Designing a minibinder for a Bacteriovorax outer membrane beta-barrel

How can a small protein grip a surface where oily side chains lie among charged and polar ones? It must cover the former while giving the latter partners to replace the water they lose. Here a 70-residue minibinder faces such a site on the outer membrane protein beta-barrel domain protein of Bacteriovorax sp. Seq25_V. All structures and binding effects are computed, not measured.

Target sequence: MTVLTSVNCLAYYKNISLGLGTFTEQVSKIEEEIGGKTNTFEFNPYASLKFDFDFYFDHDFIFEFGLSTPRSSRDTDVTRFNYWTNFLLRYDFTNFRPVYGFGFLFTRLSMDGSPQYLNNGGTEKEFQTPAGSTTAVNNVLIVGTDYMFDKEIFANIQLMALNAEDSDERAFNYYLSLNFNL

Starting binder: GEIYIFEDAFTSSKGNRFFVYKGEDSRFVYVLGNEKTVIEDLEEEGLLDPSSKKVFIKKVDNNEFLILIQ

Backbone model:
């Protein structure tokens, strides 16, 4: 019986990488809304850890954990915090290393119950936000690539697709980082 | 104030991300999304009643909205 040996693929620890970068949240249909201004680049700092394991056929298996700085909405008590866990394969054949996989994006939304003033076209209403925190999760697909400057430092670009099964309306985040092998 | 219980969080087909809270006689919605499509999404999700005078909105950033639906 060789089934267990097949499941026990030789994947062993290779290295840990620290990533520092920025990401952009992209709302769908930006190209179709030409008359409106959209931000195509944002500065949202993040850090990540990538745990690399050697795998067969010049691939690495990567477990990636990343988190952003908390972001507060202007003039409100709303704070948004993103973190993600990704399971990736990397084709490690040249200095240009394609990456692909899937992951989970977690969004923690926090509010402190402070008053807000909302408008209905002529009437303003005072409203106190729900106090507390809520975490939502999205399944995501990832494609990207590394570029190795040397054996210690590489750049990475990753595209994270939310609602990937809806090809016409899916939302995208994209990430740019500088990564350091530890 | 009114007690709100988290009801649902989802991403619409237009890419807008919703966090919905249910109160006794109202709903509070936080939206991360595109200003041009948020209203269409509210209609498609059945969150807008024919009486539009029960909807209160505050834009808090370029892509963020607080919405109270009563």
């Amino acid at each position: 019986m060789t089934v267990l040996t097949s499941v026990n693929c030789l994947a062993y620890y290779k290295n840990i990488s620290l990533g520092l970068g920025t990401f952009t949240e992209q709302v769908s249909k930006i190209e179709e809304e030409i008359g409106g201004k959209t931000n195509t680049f944002e500065f949202n700092p993040y850090a990540s850890l990538k745990f690399d394991f050697d795998f067969y056929f010049d691939h690495d298996f990567i477990f990636e954990f990343g988190l952003s700085t908390p972001r507060s909405s202007r003039d409100t008590d709303v704070t948004r915090f993103n973190y993600w866990t990704n399971f990736l394969l990397r084709y490690d054949f040249t200095n240009f290393r394609p990456v692909y996989g899937f992951g989970f994006l977690f969004t923690r939304l926090s509010m402190d119950g402070s008053p807000q003033y909302l408008n209905n076209g002529g009437t303003e209403k005072e409203f106190q936000t729900p106090a507390g925190s809520t975490t939502a999760v999205n399944n995501v697909l990832i494609v990207g690539t590394d570029y190795m400057f040397d054996k210690e430092i590489f750049a990475n670009i990753q595209l994270m697709a939310l609602n990937a099964e809806d090809s016409d309306e899916r939302a995208f985040n994209y990430y740019l980082s500088l990564n350091f092998n530890l | 104030g009114e007690i709100y219980i988290f009801e649902d969080a989802f991403t619409s087909s237009k890419g807008n991300r919703f966090f919905v809270y249910k109160g006794e006689d109202s709903r509070f919605v936080y939206v991360l999304g595109n200003e041009k499509t948020v209203i269409e999404d509210l209609e498609e999700e059945g969150l807008l009643d024919p009486s539009s005078k029960k909807v209160f909105i505050k834009k808090v950033d370029n892509n963020e909205f607080l919405i109270l639906i009563q």

Each round changes binder residues in the best design so far and is judged against that design.

Round 1. Problem: What does Y4→W/T11→D/N16→R do? Binder loop residue Y4 rests on target F127 and P130, while T11 grazes target N138 and N163, and N16 target V27. Solution: Predicted affinity decreases sharply, and the changes are dropped. No reliable binding arrangement emerges, so the cause cannot be traced.

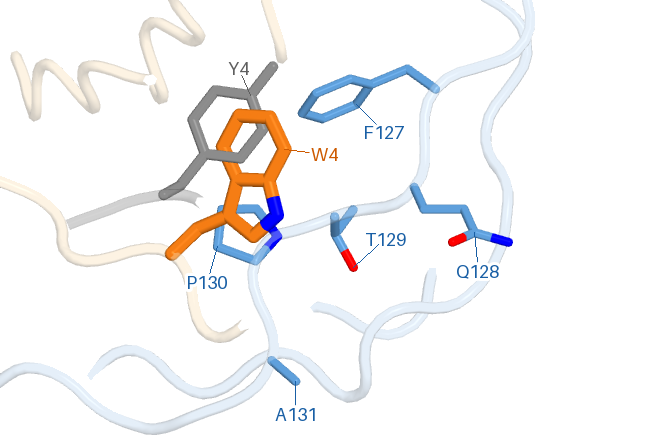
Y4→W overlaid on the earlier pose near target F127 and P130, with the old side chain gray, the new one orange and target residues blue. Here and below, any dashes link polar atoms that lie close in one sampled model; the description keeps to bonds found in a majority of the models.

Round 2. Problem: How does F6→Y/S12→K/Y21→R fare? F6 touches target T134, S12 skims target E169, and Y21 lies against target M111 and P130 while hydrogen bonding to T134. Solution: The calculation disfavors it. The binder shifts, and none of the new residues holds a lasting contact. Arginine may suit the nonpolar methionine and proline poorly, though its effect is not isolated.

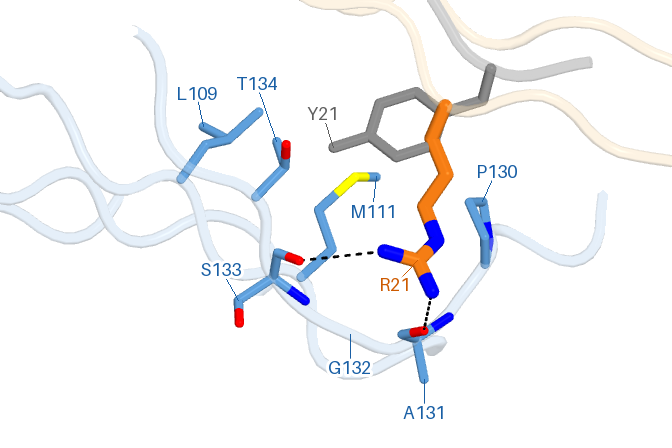
Y21→R near target M111, P130 and T134.

Round 3. Problem: What about F6→H alone, where the binder's first strand meets target T134? Solution: This is expected to reduce affinity. Histidine still touches T134, but binder Y4 loses target F127 and binder L68 loses target K125. A more polar ring may seat the sheet differently.

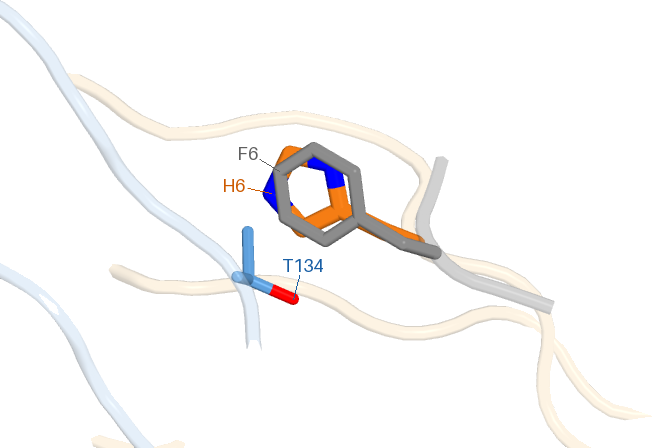
F6→H beside target T134.

Round 4. Problem: What follows from G15→N/K36→L/K53→L? G15 brushes target V27 and S28, K36 brushes target E33, and K53 has no regular partner. Solution: The set is strongly disfavored, leaving no dependable model of the complex. Such light contacts do not explain the loss.

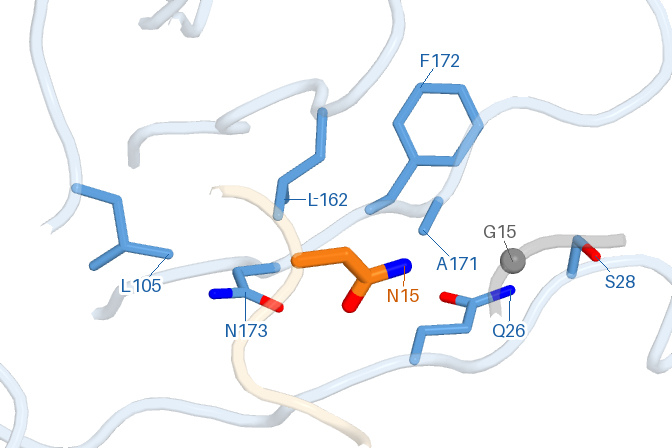
G15→N overlaid on the earlier pose near target Q26 and S28.

Round 5. Problem: L66, on the binder's fifth strand, leans on target Q116; what does L66→Y bring? Solution: Predicted affinity decreases. Tyrosine hydrogen bonds to target T76 and D77 and reaches V78, L118 and T129, but binder Y4 and F28 both lose target F127. The local gains may come at the expense of packing elsewhere.

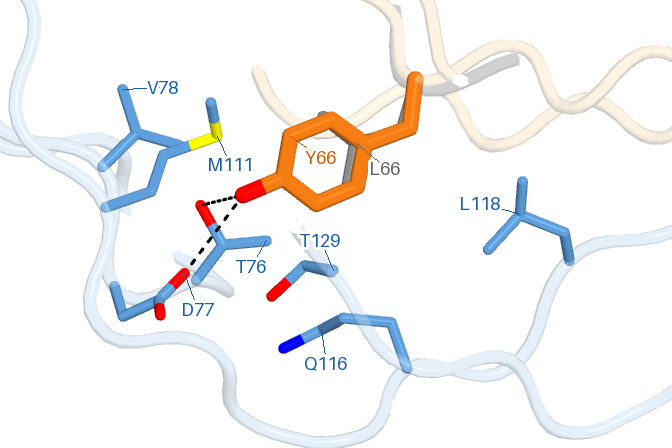
L66→Y among target T76, D77, Q116 and L118.

Round 6. Problem: What is the effect of Y30→L/V55→F/K58→R? Y30 covers target V78 and L109 and hydrogen bonds to R80. V55 skims target N119 and N120, and K58 hydrogen bonds to target Q116 and touches L118. Solution: A large reduction in affinity is expected, and the binder cannot be placed reliably. Losing tyrosine's ring and hydroxyl is one plausible cause.

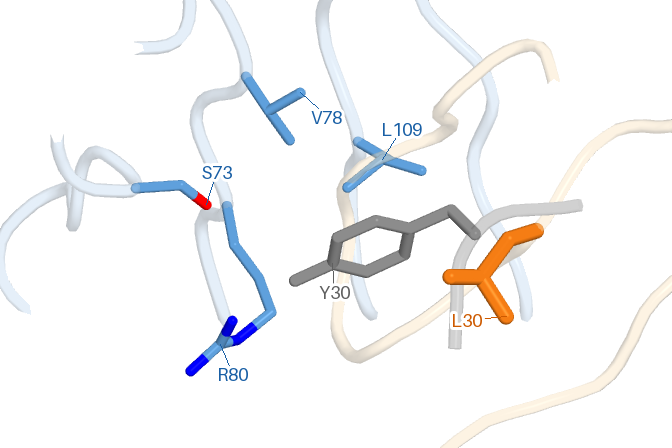
Y30→L overlaid on the earlier pose near target V78, R80 and L109.

Round 7. Problem: The backbone of binder I57 hydrogen bonds to that of target N119; how does I57→Q fare? Solution: The calculation strongly disfavors it and finds no trustworthy complex. Isoleucine's branched, nonpolar side chain may hold the fourth strand in shape for this pairing.

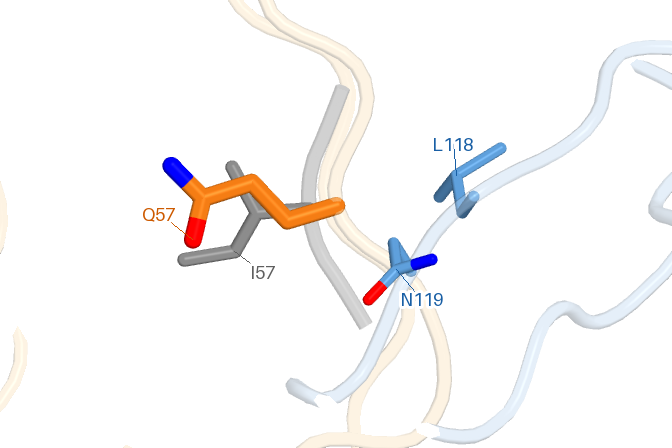
I57→Q overlaid on the earlier pose beside target L118 and N119.

Round 8. Problem: What happens with G15→A/N16→M/E64→D? G15 and N16 graze target V27, while E64 hydrogen bonds to target S73 and forms a salt bridge with R80. Solution: Predicted affinity falls steeply, and the binder's position is uncertain. Aspartate may be too short to reach both partners, or position 15 may need glycine's flexibility.

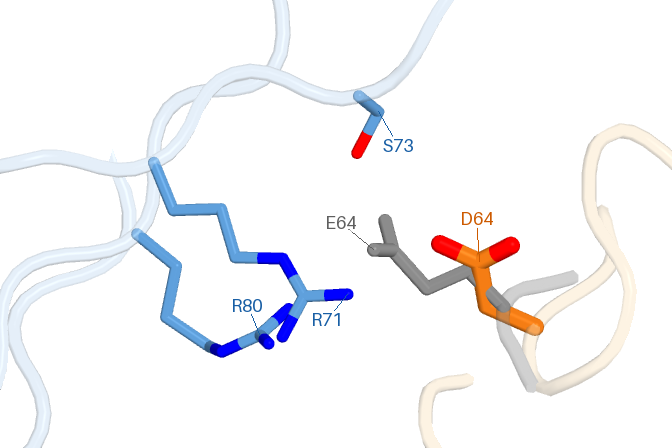
E64→D overlaid on the earlier pose near target S73 and R80.

Round 9. Problem: What does Y4→F/S12→A/F56→Y do? Y4 rests on target F127 and P130, S12 skims target E169, and F56 lies against target L118, N119, N120 and K125. Solution: Predicted affinity increases, and all three changes are carried forward. Y56 keeps the old partners and adds target F127, F4 retains P130, and A12 still skims E169. Wider aromatic packing may outweigh the hydrogen bonds lost to target T107 and T134, but no single change can be credited.

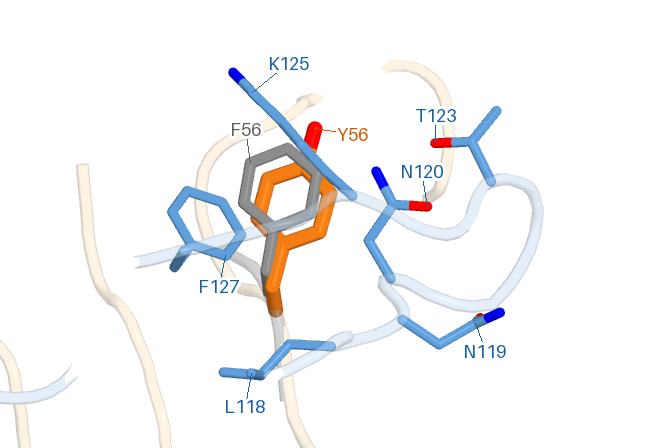
F56→Y among target L118, N120, K125 and F127.

Round 10. Problem: And F10→L/D49→L/L68→D? F10 has no lasting target contact, D49 brushes target N120, and L68 sits against target F127. Solution: These changes are expected to reduce affinity greatly, with no credible placement of the binder. Burying a carboxylate against phenylalanine could be part of the cost.

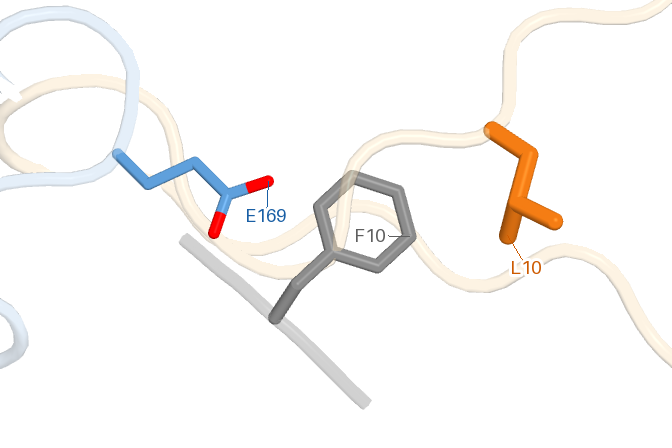
F10→L overlaid on the earlier pose near target E169.

Round 11. Problem: Binder loop residue G33 lightly touches target V27; what comes of G33→F? Solution: It is heavily disfavored, and no clear binding mode remains. The loop may lack room for a ring, or need backbone angles that glycine adopts most easily.

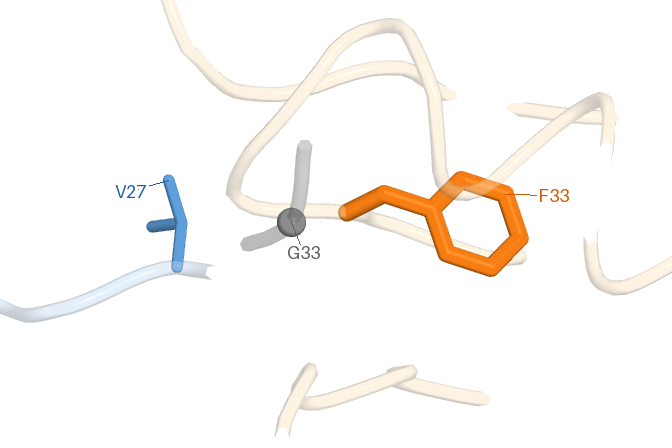
G33→F overlaid on the earlier pose beside target V27.

Round 12. Problem: How does R17→G/P50→G/L68→E compare? R17 forms a salt bridge with target E25 and hydrogen bonds to N173 and the F172 backbone. P50 touches target G121 and G122, its backbone bonding to N120, and L68 meets target F127. Solution: Predicted affinity drops sharply, with no reliable complex. The lost salt bridge, a looser backbone and a charge beside F127 could each contribute.

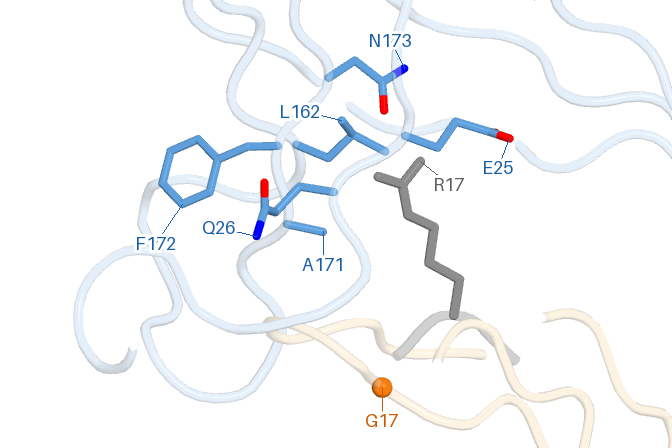
R17→G overlaid on the earlier pose near target E25, F172 and N173.

Round 13. Problem: What about the loop changes K14→E/G33→V/D49→Q? K14 has no steady partner, G33 grazes target V27, and D49 grazes target N120. Solution: The calculation strongly disfavors them and cannot settle the binder's position. As in round 11, replacing G33 is a suspect, though here it is not isolated.

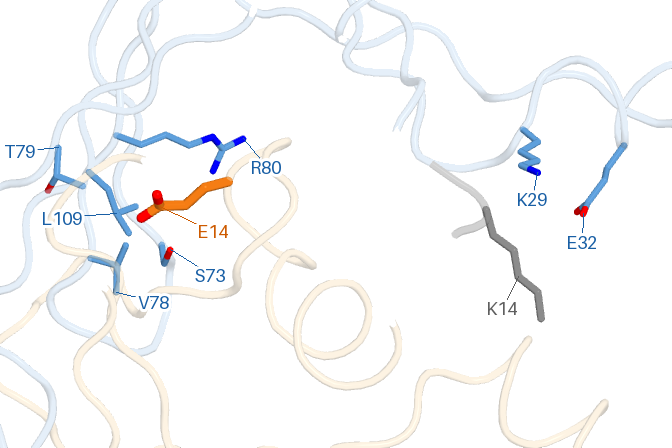
K14→E overlaid on the earlier pose, with target K29, E32 and R80.

Round 14. Problem: What results from G1→S/F19→W/L68→Y? G1 has no regular contact, F19 covers target T107, L109 and A136, and L68 meets target F127. Solution: The trio is expected to enhance affinity and is kept. W19 and Y68 retain those partners, S1 brushes target Q128, and binder Y21 regains its hydrogen bond to target T134. Tryptophan may cover its largely nonpolar patch more fully, although its share is unknown.

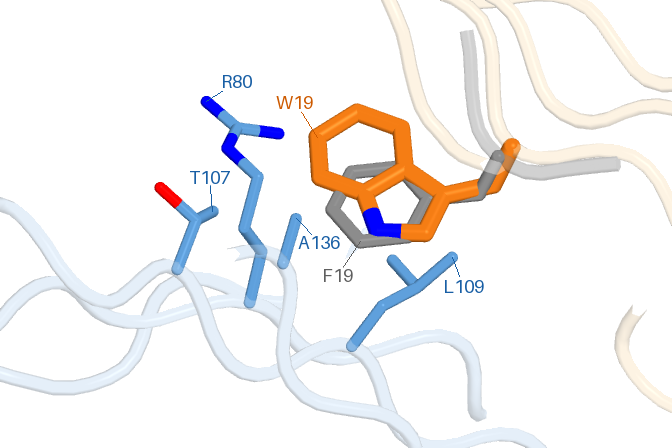
F19→W against target T107, L109 and A136.

Round 15. Problem: With binder Y68 now against target F127, what does Y68→A do? Solution: It is favored by the calculation and joins the best design so far. Alanine still touches F127. Binder F28 gains contact with that ring and the binder's G15 backbone bonds to target Q26, though the Y21 hydrogen bond is lost again. A small nonpolar side chain may let the sheet settle more snugly.

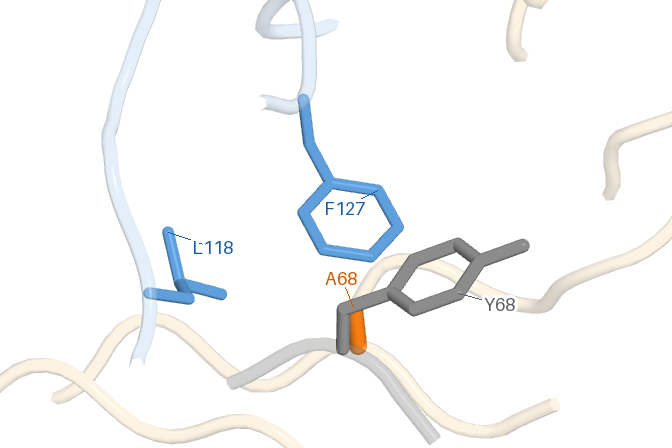
Y68→A near target L118 and F127.

Round 16. Problem: Binder Y56 spans target L118, N119, N120, K125 and F127; how does Y56→K fare? Solution: Predicted affinity decreases greatly. Lysine hydrogen bonds to the target's T123 backbone but loses N120 and K125, and binder R17 loses its salt bridge with target E25. A flexible positive chain near K125 is probably a poor substitute for a ring.

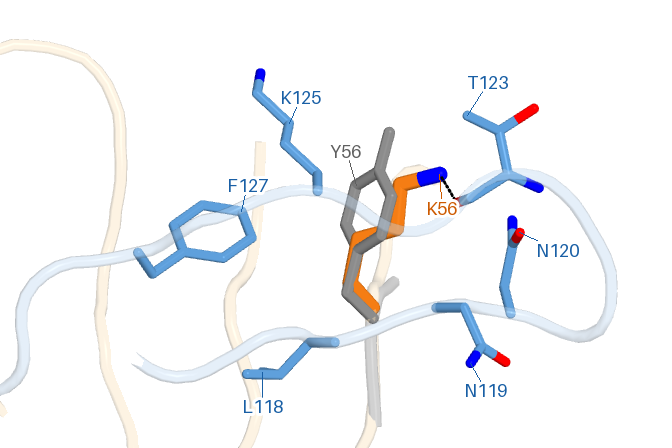
Y56→K among target L118, T123, K125 and F127.

Round 17. Problem: What does K54→A do, where the binder's fourth strand just reaches target N120? Solution: Predicted affinity is essentially unchanged, and the change is not kept. Alanine makes a similarly glancing contact, suggesting that lysine adds little here.

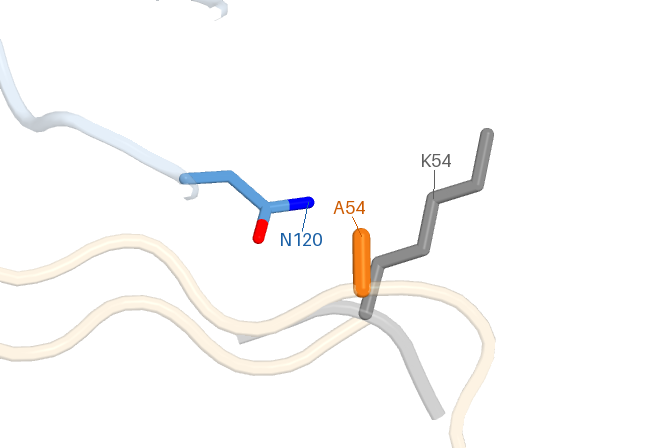
K54→A beside target N120.

The best design overall comes from round 15 and carries G1→S/Y4→F/S12→A/F19→W/F56→Y/L68→A. The calculation strongly favors it over the start and models its interface with confidence.

Final binder: SEIFIFEDAFTASKGNRFWVYKGEDSRFVYVLGNEKTVIEDLEEEGLLDPSSKKVYIKKVDNNEFLIAIQ

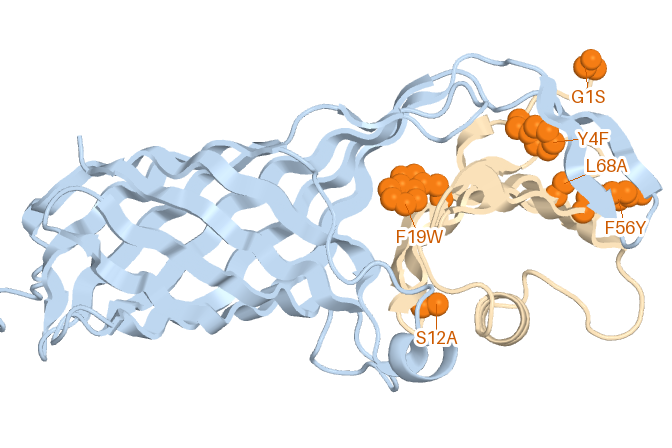
The whole final complex, with the target pale blue, the binder pale orange and side chains that differ from the start as orange spheres.

What does this target want? The predictions favor an aromatic sheet face: binder W19 over target T107, L109 and A136, binder Y30 over target V78 and L109, and binder Y56 against target L118 and F127. Binder F4, Y21 and F28 gather around target P130, binder F6 meets target T134, and alanine is preferred to tyrosine at binder position 68.

The favored design also has polar anchors, pairing binder R17 with target E25, binder E64 with target S73 and R80, and the binder's I57 backbone with target N119. Single changes argue against histidine at binder position 6, phenylalanine at 33, lysine at 56, glutamine at 57 and tyrosine at 66. Less certainly, since these came in groups, the predictions discourage acids at 68 and replacing G15, R17, Y21, Y30 or E64.